# Designing a nanobody against a MerR family transcriptional regulator

The target is a MerR family transcriptional regulator from Hyphomicrobiales, possibly a single domain of it.

Target sequence: MTQSQALLSPSEAARLLGVSSKALRLYEERGFIKPLRDAAGWRHYGPDQIARLRQVVAFRGLGLSLKQIAGVLNGASEGL

Starting nanobody, numbered sequentially along the chain: EVQLQESGGGLVQAGGSLRLSCAASGRTFSLDNMGWFRQAPGKEREFVAEILLSDGDTYYADSVKGRFTISRDNAKNTVYLQMNSLKPEDTAVYYCAAKEEYDPSIQYWGQGTQVTVSS

Backbone model:
Amino acid sequence: MTQSQALLSPSEAARLLGVSSKALRLYEERGFIKPLRDAAGWRHYGPDQIARLRQVVAFRGLGLSLKQIAGVLNGASEGL
Amino acid sequence: EVQLQESGGGLVQAGGSLRLSCAASGRTFSLDNMGWFRQAPGKEREFVAEILLSDGDTYYADSVKGRFTISRDNAKNTVYLQMNSLKPEDTAVYYCAAKEEYDPSIQYWGQGTQVTVSS
């Protein structure tokens, strides 16, 4: 997998993933990702965060609840 | 070019409230977001809250979540930080900041306003 090393703002990440910035904040609050902080302290999303968010968005598009997605993605119960 | 001017800082007793204001002027249409940071003596500057100018969504540091609310008045290009249930550890210089949409390395900062919370 080849990914850009670009760091995305919340606005850029939302546009890239086709979701609202509110949805991104919800996924962060649910613990699916932890945004990075730039030198000034603003949130940004690196390749690892974007990859995880793509997974969450894909599962949401299939109709899974956030609780179901957490069960699928967490290491303790992988393979549901 | 964008200029930011904070106001509303001061001295308040623990448990009290203050409302900070940040007026933005200049080419404000190019901004992605505005936010608040704070720096206590001897500590690194830390993120407090931000608001995305495109849709108004907000984000808070865990240490202030539930006590602080960021909001804006689009007609006046002004962002507010309502600080409730203040604690002595909230004592800091509070800075308003903004970031450009197309070049996030371009950031604007106010001069800061002192908030002091006495026990």

All structures and binding changes here are computed predictions, not laboratory measurements.

## Round 1

Problem: What does changing glutamate 100 to arginine in the binder's CDR3 do?

Solution: The variant is predicted to bind more tightly and becomes the parent sequence. Neither residue steadily touches the target, so the effect may be indirect. Binder Tyr102 gains a backbone hydrogen bond with target Glu12, while binder Phe47 leaves target Arg37.

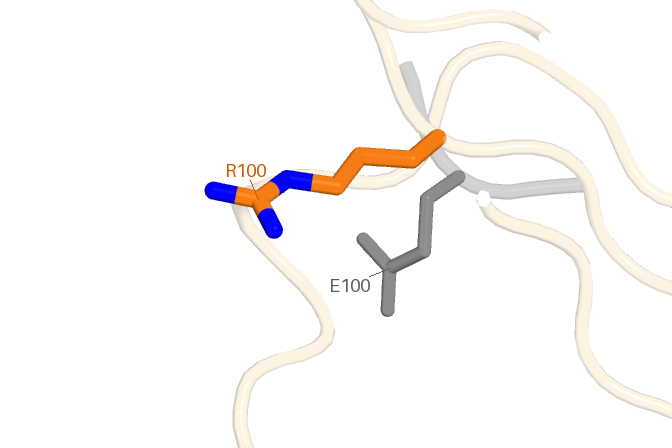
Glutamate 100 to arginine, with old side chains gray, new ones orange and target residues blue, though none is close enough to draw here. In every panel, a dashed line is a polar contact in that particular model; the text goes by what most predictions agree on, which may be fewer bonds.

## Round 2

Problem: What follows from glycine 35 to leucine in CDR1, with aspartate 55 to lysine and tyrosine 59 to tryptophan in CDR2?

Solution: A large predicted loss follows, and the parent stays. Gly35 grazed target Trp42, Asp55 hydrogen-bonded to target Ser21, and Tyr59 lay against target Arg25 and Arg43. The variant has no reliable placement, so blame cannot be assigned.

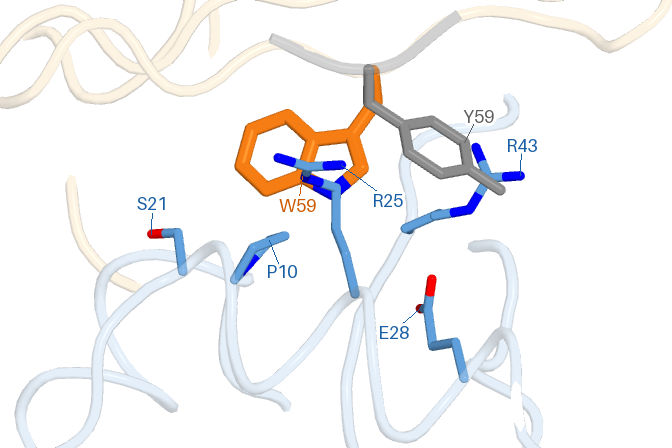
Tyrosine 59 to tryptophan, overlaid on the parent's pose, near target Arg25, Glu28 and Arg43.

## Round 3

Problem: Does threonine 58 to serine in CDR2 matter?

Solution: Predicted binding is essentially unchanged, and the parent is retained. Both residues only brush target Arg25, suggesting that threonine's methyl group contributes little.

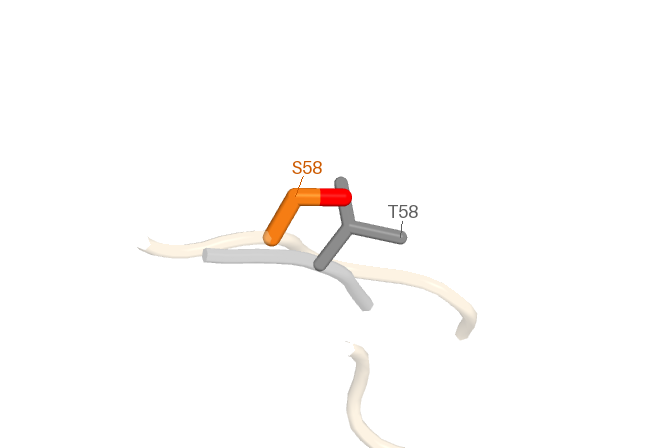
Threonine 58 to serine, with no target residue close enough to draw.

## Round 4

Problem: How does asparagine 33 to arginine in CDR1 fare?

Solution: It outperforms the parent in silico and replaces it. Like asparagine, arginine rests against target Trp42, but it also reaches Ser9 and hydrogen-bonds to the Arg43 backbone. Binder Lys99 gains a salt bridge with target Asp38. These additions apparently outweigh lost contacts with target Ser11, Ser21 and, from binder Gln107, Asp38.

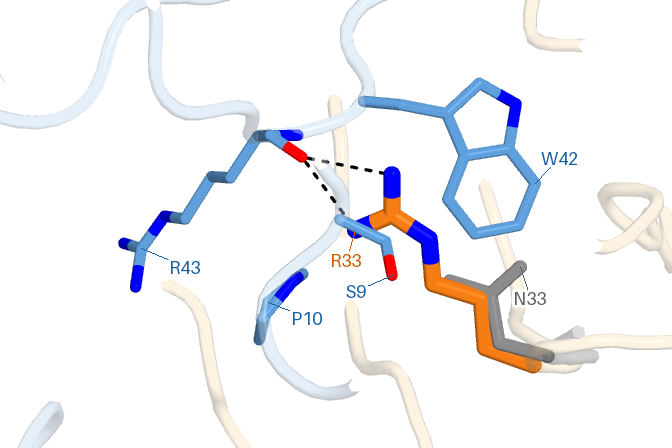
Asparagine 33 to arginine, beside target Ser9, Pro10, Trp42 and Arg43.

## Round 5

Problem: What happens with aspartate 57 to leucine in CDR2?

Solution: The variant is predicted to bind more weakly and is dropped. Leucine trades a salt bridge with target Arg25 for packing against Ser21, Lys22 and Arg25. Binder Leu52 also loses target Pro10, and binder Ser54 its hydrogen bond to target Ser11. In this setting, the new packing seems insufficient compensation.

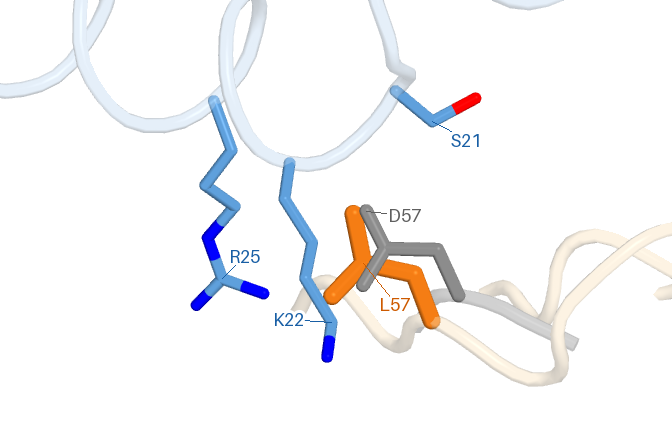
Aspartate 57 to leucine, beside target Ser21, Lys22 and Arg25.

## Round 6

Problem: What about glycine 35 to tyrosine, aspartate 57 to glutamate, tyrosine 102 to methionine and glutamine 107 to aspartate, spanning all three CDRs?

Solution: By the model, this variant is far less likely to bind, so the parent stands. No dependable pose emerges. The parent's hydrogen bonds from Tyr102 to target Arg15 and from Gln107 to target Trp42 are at stake, and a ring at 35 may crowd Trp42, but no cause is isolated.

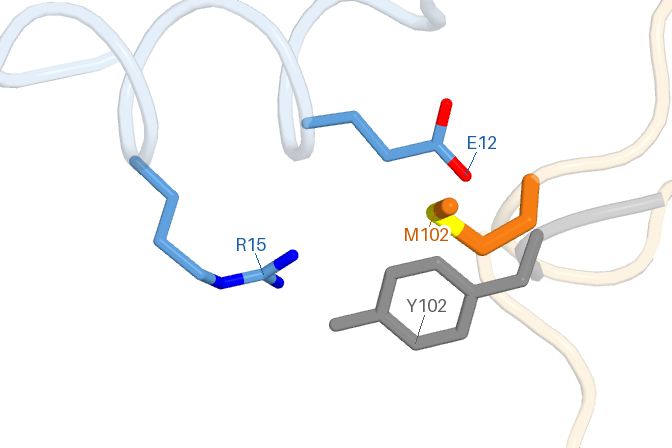
Tyrosine 102 to methionine, overlaid on the parent's pose, near target Glu12 and Arg15.

## Round 7

Problem: How does aspartate 32 to glycine in CDR1 combine with alanine 97 to serine, lysine 99 to valine and tyrosine 102 to tryptophan in CDR3?

Solution: The combination underperforms in silico and is discarded. Gly32 escapes the like charge of target Glu12 but loses a hydrogen bond to Ser9. Val99 gives up the salt bridge to target Asp38, and Trp102 touches target Arg15 without hydrogen-bonding to it. Ser97 gains a hydrogen bond to target Trp42 as binder Gln107 loses its own. The polar losses may add up.

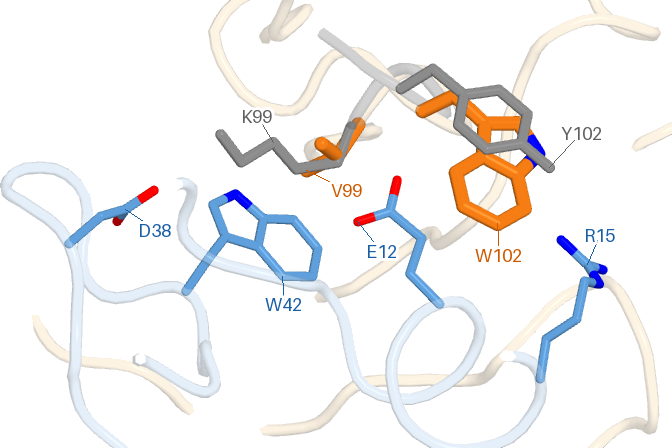
Tyrosine 102 to tryptophan and lysine 99 to valine, with target Glu12, Arg15, Asp38 and Trp42.

## Round 8

Problem: What results from serine 54 to threonine, aspartate 57 to leucine, threonine 58 to alanine and tyrosine 59 to phenylalanine, all in CDR2?

Solution: Together they are predicted to stabilize the complex, giving a new parent sequence. Thr54 keeps the hydrogen bond to target Ser11, Ala58 forms a backbone hydrogen bond with target Arg25, and Phe59 extends its packing to target Pro10. Leu57 makes the same contacts as in round 5, so its value apparently depends on its neighbours.

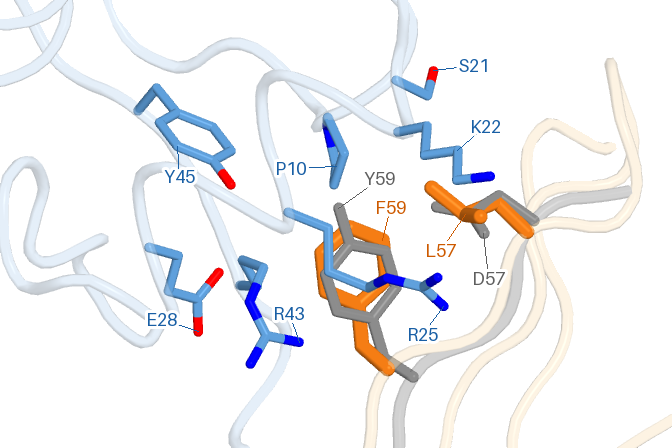
Tyrosine 59 to phenylalanine and aspartate 57 to leucine, near target Pro10, Ser21, Lys22, Arg25 and Arg43.

## Round 9

Problem: What comes of phenylalanine 59 to serine in CDR2, with alanine 97 to tyrosine in CDR3?

Solution: The pair is predicted to destabilize the complex severely and is rejected. No credible pose remains. Serine removes the ring lying against target Pro10, Arg25 and Arg43, while tyrosine adds bulk where alanine met target Trp42. Either could be responsible.

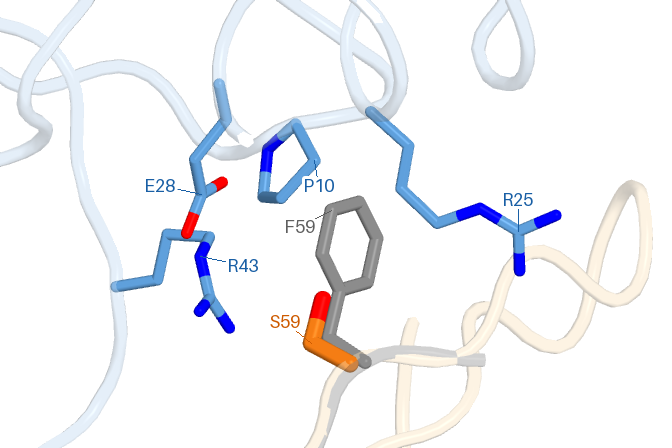
Phenylalanine 59 to serine, overlaid on the parent's pose, near target Pro10, Arg25 and Arg43.

## Round 10

Problem: What does tyrosine 102 to arginine in CDR3 do?

Solution: It performs about equally in silico, so the parent stays. Tyr102 has no stable contact in this parent, and arginine only skims target Glu12. Binder Glu101 now touches Glu12, bringing like charges together, which may offset any benefit.

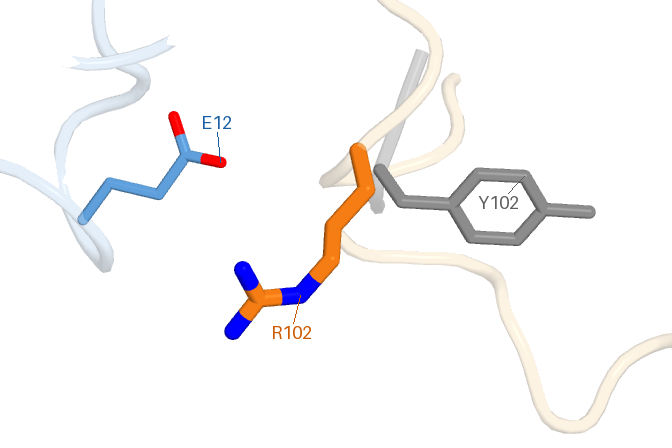
Tyrosine 102 to arginine, beside target Glu12.

## Round 11

Problem: How does aspartate 55 to serine in CDR2 fare?

Solution: Binding is predicted to be much weaker, and the substitution is dropped. The shorter serine loses the hydrogen bond to target Ser21. Binder Thr54 and Phe59 also release target Ser11 and Pro10, although binder Asp32 picks up Ser11. Asp55 therefore seems to anchor the loop.

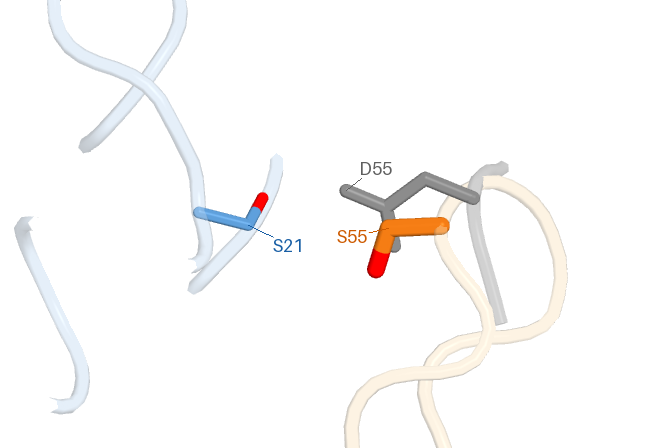
Aspartate 55 to serine, beside target Ser21.

## Round 12

Problem: What is the effect of phenylalanine 59 to methionine in CDR2?

Solution: This is a large predicted loss, leaving the parent in place. Methionine still meets target Arg25 and Arg43 but misses Pro10, and binder Glu50 stops packing against target Trp42. A flexible chain probably cannot replace a flat ring against proline and arginines.

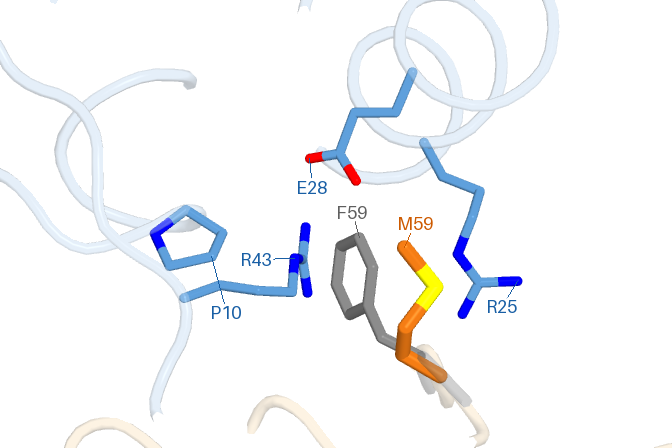
Phenylalanine 59 to methionine, near target Pro10, Arg25 and Arg43.

## Round 13

Problem: What if arginine 33 to asparagine, phenylalanine 59 to tyrosine and arginine 100 to glutamate restore a starting residue in each CDR?

Solution: The variant underperforms badly in silico and is discarded. It finds no trustworthy pose, having given up Arg33, which bonded to the target's Arg43 backbone, and Phe59, which reached target Pro10. The result fits the earlier gains without separating their contributions.

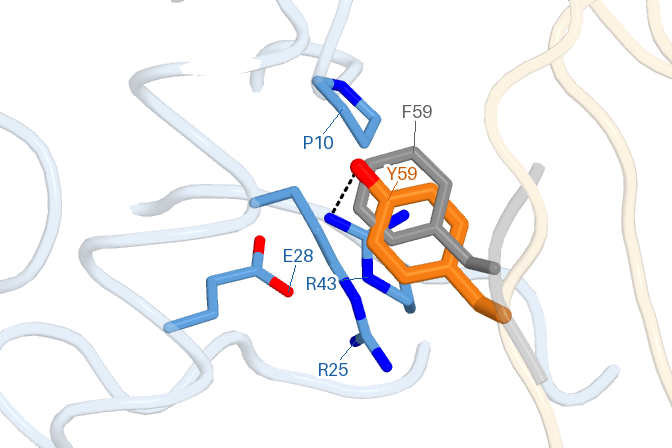
Phenylalanine 59 to tyrosine, near target Pro10, Arg25 and Arg43.

## Round 14

Problem: What happens with lysine 99 to methionine and tyrosine 102 to arginine in CDR3?

Solution: The pair gives a predicted gain and is carried forward. Met99 sacrifices the salt bridge to target Asp38 but lies against Trp42 and His44, while binder Gln107 now hydrogen-bonds to Asp38. Arg102 makes a backbone hydrogen bond with target Glu12. Since Arg102 alone changed little, methionine probably matters, by itself or in partnership.

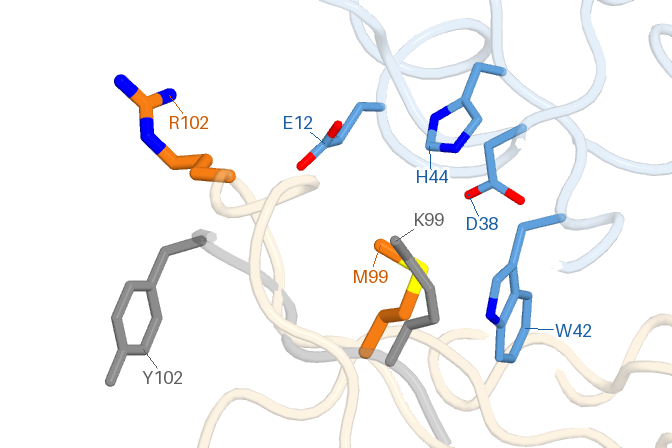
Lysine 99 to methionine and tyrosine 102 to arginine, with target Glu12, Asp38, Trp42 and His44.

## Round 15

Problem: How do leucine 57 to valine, alanine 58 to serine and phenylalanine 59 to tryptophan in CDR2 fare?

Solution: By the model, this variant is more likely to bind, and it becomes the parent sequence. Val57 and Ser58 preserve their predecessors' contacts. Trp59 keeps the ring packing and adds a hydrogen bond to target Glu28, while binder Asp32 gains one to target Ser11. Tryptophan's NH donor plausibly helps, though it is not tested alone.

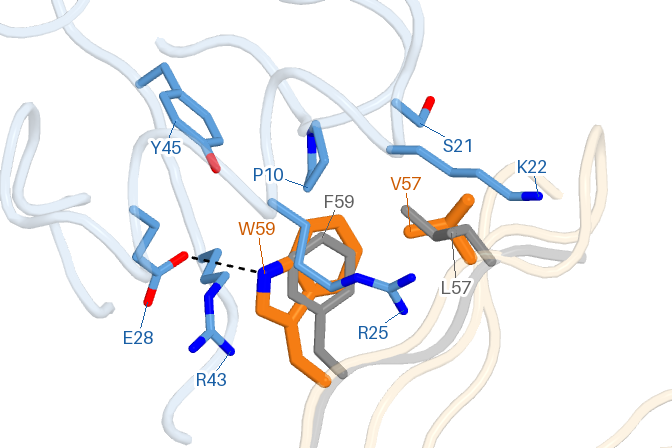
Phenylalanine 59 to tryptophan and leucine 57 to valine, near target Pro10, Ser21, Lys22, Arg25, Glu28 and Arg43.

## Round 16

Problem: What follows from tryptophan 59 to tyrosine in CDR2, with arginine 102 to serine in CDR3?

Solution: The variant is predicted to bind more weakly, so the parent remains. Tyr59 retains the packing but here lacks the hydrogen bond to target Glu28. Ser102 adds a hydrogen bond to target Glu12 yet removes a positive charge near it. Either loss could contribute.

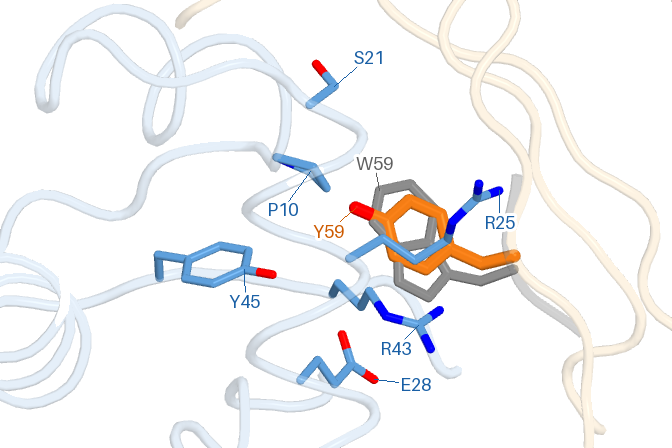
Tryptophan 59 to tyrosine, near target Pro10, Arg25, Glu28 and Arg43.

## Round 17

Problem: What does glycine 35 to leucine in CDR1 do by itself?

Solution: It causes a large predicted loss and is rejected. No convincing pose survives. Glycine probably leaves room for target Trp42 that a bulky side chain would fill, which also fits rounds 2 and 6.

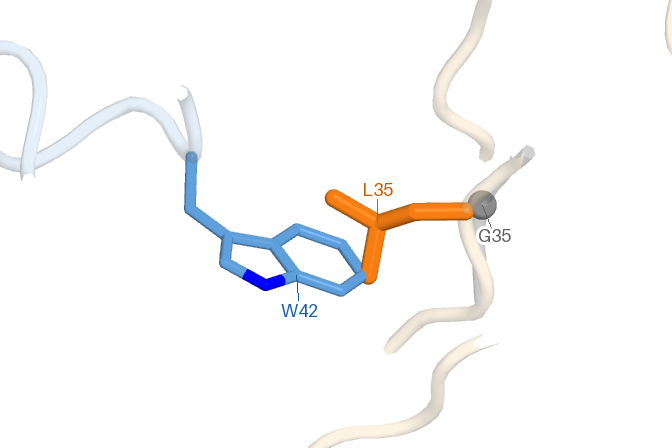
Glycine 35 to leucine, overlaid on the parent's pose, beside target Trp42.

## What the target wants

The best design comes from round 15. It has a confidently modelled interface and is predicted to bind far more tightly than the starting nanobody.

Final sequence: EVQLQESGGGLVQAGGSLRLSCAASGRTFSLDRMGWFRQAPGKEREFVAEILLTDGVSWYADSVKGRFTISRDNAKNTVYLQMNSLKPEDTAVYYCAAMRERDPSIQYWGQGTQVTVSS

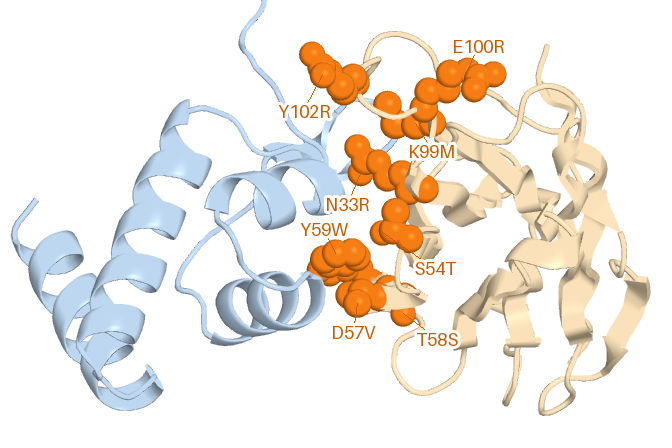
The final complex, with the target pale blue, the binder pale orange and side chains that differ from the start as orange spheres.

The predictions favor surrounding target Trp42, on a strand, with binder Arg33, Phe37, Glu50, Ala97, Met99 and Gln107, while keeping glycine at 35. Arg33 also bonds to the target's Arg43 backbone, and Glu50 pairs with that residue's charge.

Against the target's helices, they favor an aromatic ring at binder position 59 spanning Pro10, Arg25 and nearby Arg43, with tryptophan also reaching Glu28. Binder position 55 needs aspartate's hydrogen bond to target Ser21, and Glu101 supplies a salt bridge to target Arg15. Arginine is favored at 100, for reasons the contacts leave unclear.

The predictions argue against bulk at binder position 35, shortening Asp55, removing the ring at 59, and making 57 hydrophobic without accompanying changes in CDR2.